# Editing an antibody interface against a DUF406 family protein

The target was a DUF406 family protein from Glaesserella parasuis, possibly a single domain of it. Its site combined a helical surface with neighbouring loops, and the binder was an antibody Fv.

Target sequence: MSECNSSSCCSIDVGTIIDNSDCAVNFTQLYTTKAEAEDALAFLTSKARSTESEPCEITSEIISTENGFQLTACFKFSYQVESMIFELGMR

Starting design: VH: QVQLVQSGAEVKKPGASVKVSCKASGYTFTDSLMHWVRQAPGQGLEWVGWIIPEYGVTFYAQKFRGRVTMTRDTSISTAYMELSRLRSDDTAVYYCARAGGGDGPLWDVLDPWGRGTLVTVSS VL: QAVLTQPPSVSGAPGQRVTISCTGSSSNIGGGKFVHWYQQLPGTAPKLLIYENNQRPSGVPDRFSGSKSGTSASLAITGLQAEDEADYYCQSLEGKELALVFGGGTQLTVL

Helices supplied target residues such as K47, S50, M84 and I85, while loops supplied V14 to T16, E52 to E54, and R91. Binder residues carry H: for the heavy chain or L: for the light chain, and target residues have no prefix. Numbering is sequential along each chain and follows no antibody scheme. All structures and binding effects were predicted, so experiments might show otherwise.

## Heavy-chain contacts with R91 and I85

Step 1 made H:D31G in CDR-H1, and the variant was predicted to bind the target worse than the starting design. The aspartate had formed a salt bridge with R91. Glycine has no side chain to offer that positive charge, so losing the pairing was a likely cause, although the variant could not be placed reliably on the target. H:D31 stayed.

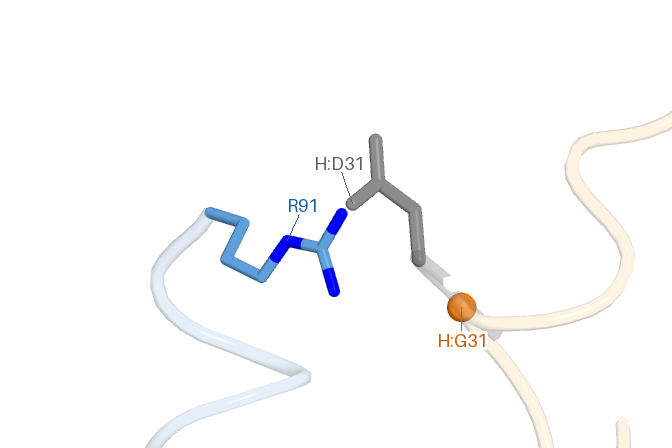
H:D31G beside target R91, with the old side chain in gray, the new one in orange and target residues in blue. Dashes in these pictures mark polar contacts in a single prediction; the text counts only contacts that most of the models share.

Step 2, H:W107S in CDR-H3, destabilized the modelled complex. Tryptophan had rested against I85, a natural match between a broad ring and a branched hydrocarbon. No trustworthy structure emerged for the variant, but a small, polar serine probably could not replace that surface. The edit was dropped.

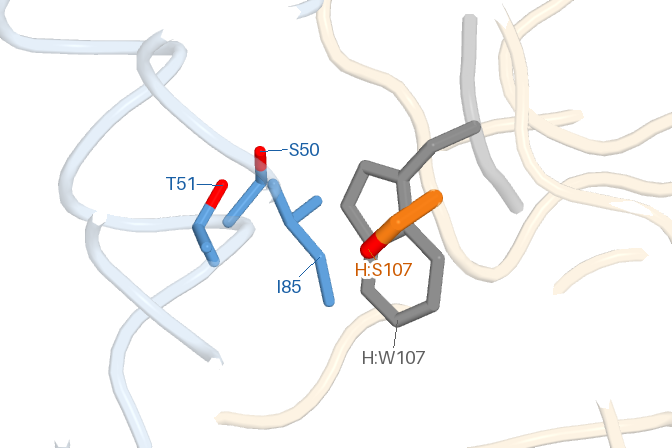
H:W107S with target S50, T51 and I85.

## CDR-H2 and CDR-L3 along the target's loops

In step 3, predicted binding strength for H:T58L in CDR-H2 seemed level with the best design so far. Threonine had only grazed V14 and G15, whereas leucine packed against G15 and shared a backbone-to-backbone hydrogen bond with it. Elsewhere, H:R65 gained a salt bridge with D13, and L:L98 lost its packing on E82. New contacts did not add up to a clear benefit, and threonine was retained.

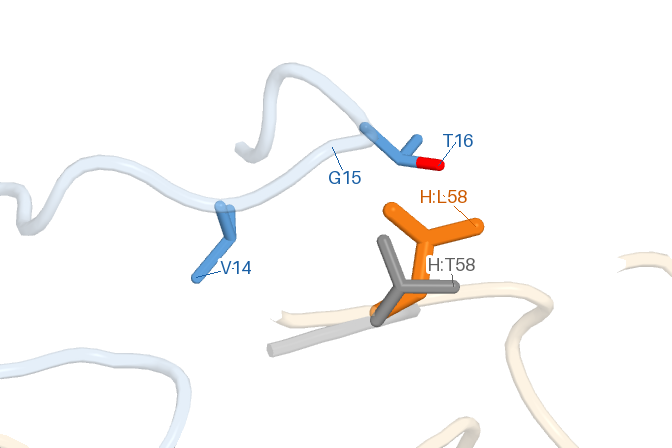
H:T58L with target V14, G15 and T16.

The H:G56R variant of step 4 was expected to bind the target worse. This CDR-H2 glycine had hydrogen-bonded to T16 through its backbone. Glycine allows turns and close approaches that are difficult for other residues, so arginine may have disturbed the loop, but its modelled position was too uncertain to tell. Glycine was kept.

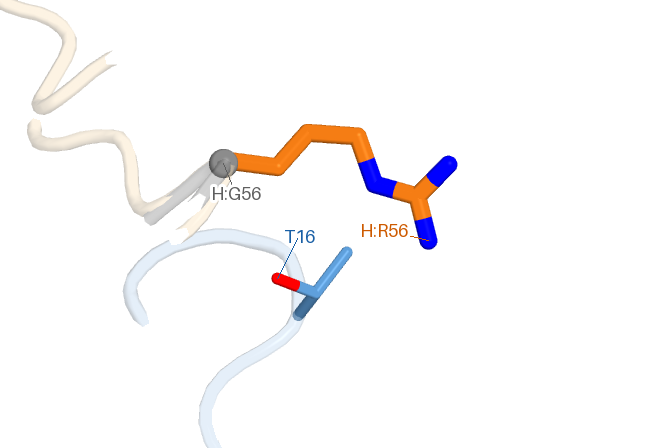
H:G56R beside target T16.

Step 5, L:G95S in CDR-L3, left the computed stability of the complex about unchanged. Both residues merely brushed S53, so the added hydroxyl apparently found little to do. H:V57 picked up packing against V14 without an evident benefit, and the edit was not carried forward.

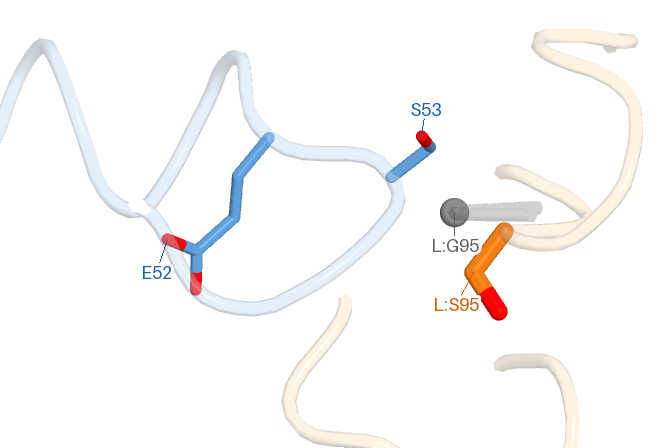
L:G95S with target E52 and S53.

## CDR-H2 around M84

In step 6, predicted binding strength for H:I52M seemed lower than for the best design so far. Isoleucine had made only glancing contact with M84, I85 and L88, and the variant gave no dependable structure, so contacts did not explain the loss. One possibility was that the compact, branched isoleucine supported the loop better than a flexible methionine. It remained in place.

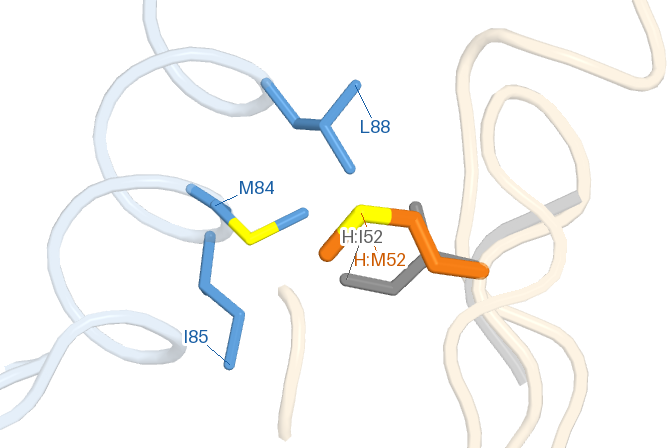
H:I52M with target M84, I85 and L88.

Step 7 tried H:Y55L, which was computed to bind the target worse. Tyrosine had lain against M84, and aromatic rings often pair well with methionine's polarizable sulfur. Where leucine would sit was unresolved, but the result suggested that hydrophobic character alone could not stand in for the ring. Tyrosine stayed.

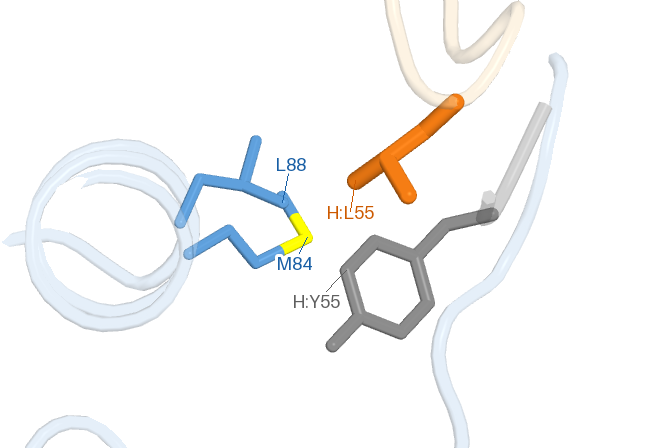
H:Y55L with target M84 and L88.

Step 8, H:V57W, was predicted to destabilize the complex. Valine had also packed against M84, with a much smaller side chain. Tryptophan may have been too bulky for that space, though no reliable arrangement was available to show a clash. The starting sequence remained the best design so far.

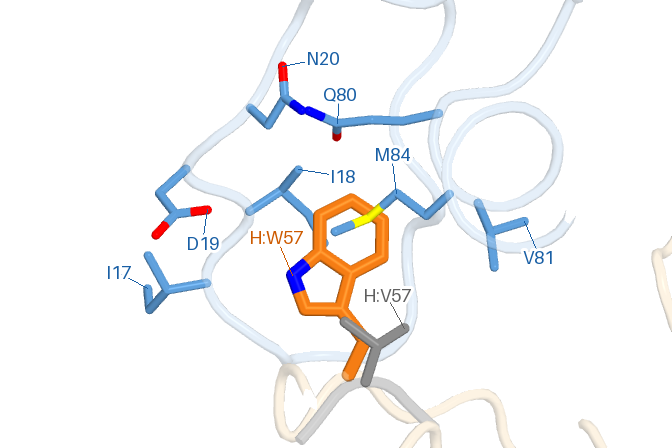
H:V57W with target residues including I18, V81 and M84.

## The CDR3 loops against the helices

In step 9, modelled binding strength for H:L106F in CDR-H3 seemed higher than for the best design so far. Leucine had scarcely reached K47, while phenylalanine packed against K47, I85 and G89. Lysine has a long hydrocarbon stem beneath its charge, and glycine leaves room on a helix surface, so a flat ring plausibly filled space that leucine had left open. H:L106F was carried forward.

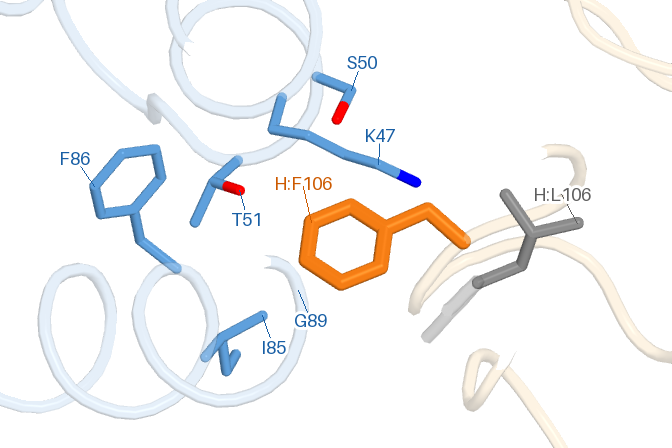
H:L106F with target residues including K47, I85 and G89.

Step 10 added L:L93R in CDR-L3, and this variant was predicted to bind the target better. Leucine had made no lasting contact with the target. Arginine hydrogen-bonded to the backbone of S50, T51 and E52, and L:L98 gained packing on I85.

Here the target passed from helix into loop, where backbone carbonyl oxygens often lack partners within the helix. Arginine's reach, positive charge and spread of hydrogen-bond donors probably suited that arrangement. The best design so far now carried both H:L106F and L:L93R.

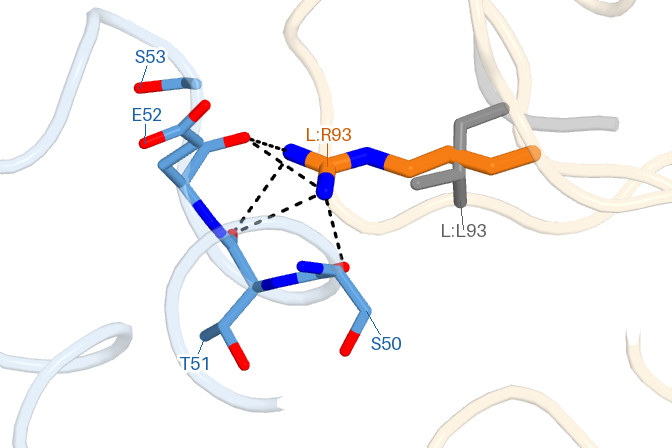
L:L93R with target S50, T51, E52 and S53.

## Heavy-chain packing around I85

Step 11, H:L33F in CDR-H1, strongly destabilized the predicted complex. Leucine had packed on I85, and phenylalanine reached both I85 and L88. H:E54 gained packing on R91 and L:R93 on S53, but L:R93 lost its hydrogen bond to the S50 backbone. The larger ring may have shifted the partners enough to spoil the fit elsewhere, so leucine was kept. The same substitution had helped at H:106, which showed how much the value of added bulk depended on its surroundings.

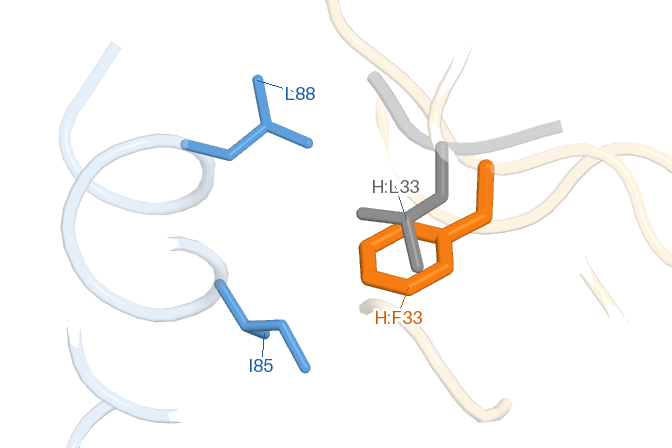
H:L33F with target I85 and L88.

In step 12, computed binding strength for H:W107H seemed far lower than for the best design so far. In that design, the CDR-H3 tryptophan both packed on I85 and hydrogen-bonded to the S50 backbone. Histidine kept only the packing. H:F106 also came away from I85 and G89, and H:D31 stopped packing on R91.

New contacts of H:E54 and H:Y55 with L88, and of L:K96 with Y79, did not compensate. The smaller, more polar ring apparently could not span I85 and S50 while supporting its neighbour. The edit was discarded.

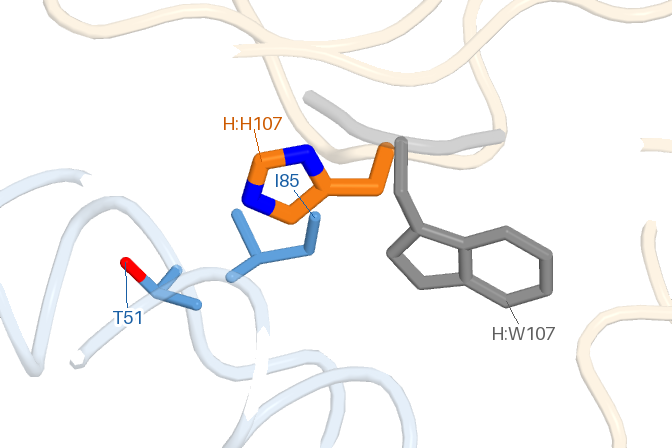
H:W107H with target T51 and I85, the old binder laid onto the new pose.

## The surface around S50

Step 13 made L:R93N in CDR-L3, a variant expected to bind the target far worse. Asparagine kept the hydrogen bond to the S50 backbone but lost those to T51 and E52. L:K33 gained hydrogen bonds to the backbone of R49 and E52, and L:E52 formed a salt bridge with K47. Meanwhile, target R91 lost its hydrogen bond with the H:T30 backbone and its packing with H:D31. Since both leucine and asparagine fell short of arginine, this position seemed to need length and hydrogen-bond donors together. Arginine stayed.

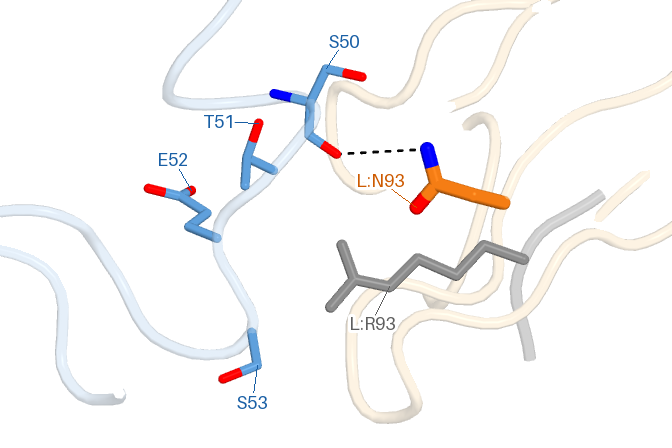
L:R93N with target S50, T51, E52 and S53.

Step 14, H:D108E in CDR-H3, greatly destabilized the modelled complex. Aspartate had no persistent contact with the target, and glutamate only skimmed S50, so the contacts did not account for such a large loss. Aspartate may have helped shape the loop in a way that a longer side chain of the same charge could not. It was retained.

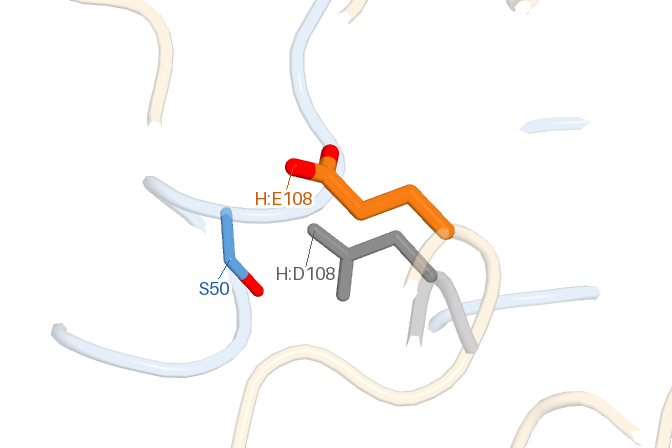
H:D108E beside target S50.

In step 15, predicted binding strength for H:W107M seemed lower than for the best design so far. Methionine preserved packing on I85 and extended it to L88, but gave up the hydrogen bond to the S50 backbone. New packing appeared for H:I52 on I85, H:E54 on L88 and H:P105 on K47. However, H:F106 lost its packing on K47, and R91 again lost the H:T30 hydrogen bond and H:D31 packing.

Tryptophan was kept. Serine, histidine and methionine each lacked its combination of a broad nonpolar face and a well-placed donor, which was a plausible reason for all of their losses.

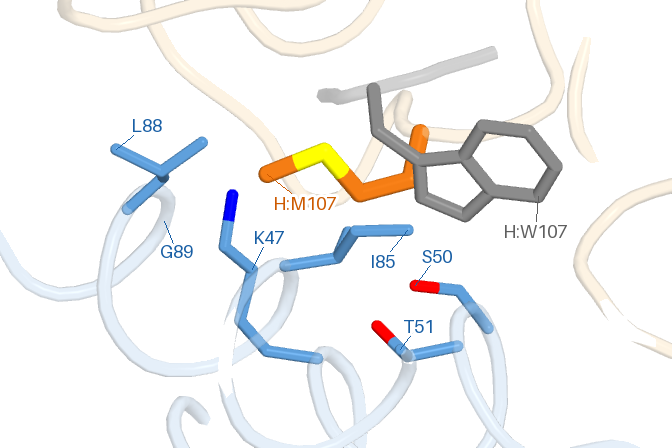
H:W107M with target residues including K47, S50, I85 and L88.

## The whole interface

The best design overall carried H:L106F and L:L93R. It was predicted to bind far better than the start, and its interface was modelled with moderate confidence.

Final design: VH: QVQLVQSGAEVKKPGASVKVSCKASGYTFTDSLMHWVRQAPGQGLEWVGWIIPEYGVTFYAQKFRGRVTMTRDTSISTAYMELSRLRSDDTAVYYCARAGGGDGPFWDVLDPWGRGTLVTVSS VL: QAVLTQPPSVSGAPGQRVTISCTGSSSNIGGGKFVHWYQQLPGTAPKLLIYENNQRPSGVPDRFSGSKSGTSASLAITGLQAEDEADYYCQSREGKELALVFGGGTQLTVL

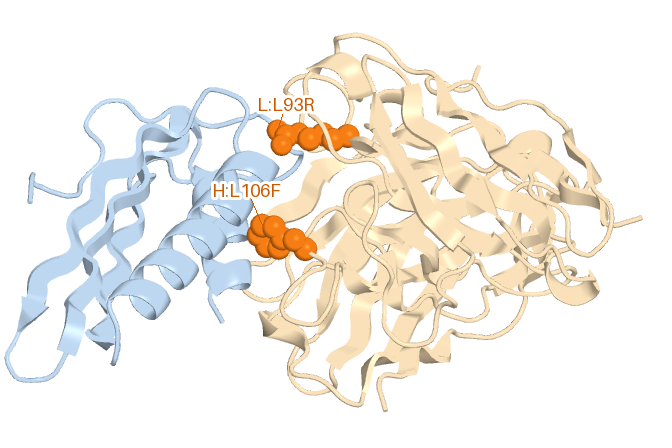
The final complex, with the target in pale blue, the binder in pale orange and the side chains changed by H:L106F and L:L93R as orange spheres.

The predictions favored a closely fitted hydrophobic centre around target I85 and M84. Phenylalanine at H:106 linked K47, I85 and G89, and tryptophan at H:107 joined packing on I85 to a hydrogen bond with the S50 backbone. Beside them, the preferred residues were a modest leucine at H:33, an aromatic tyrosine at H:55 and a small valine at H:57. H:W50 and L:L98 also covered V81 and I85, although no edit tested them.

Around that centre, the predictions favored a long hydrogen-bond donor, arginine, at L:93 for the backbone of S50 to E52. They also favored an acidic side chain at H:31, which paired with R91 alongside H:E54. They argued against extra bulk at H:33, H:56 and H:57, and against smaller replacements for H:Y55, H:W107 or L:R93. Even the conservative edits H:I52M and H:D108E were predicted to be costly, so slight contact with the target was no sign that a position was free to change.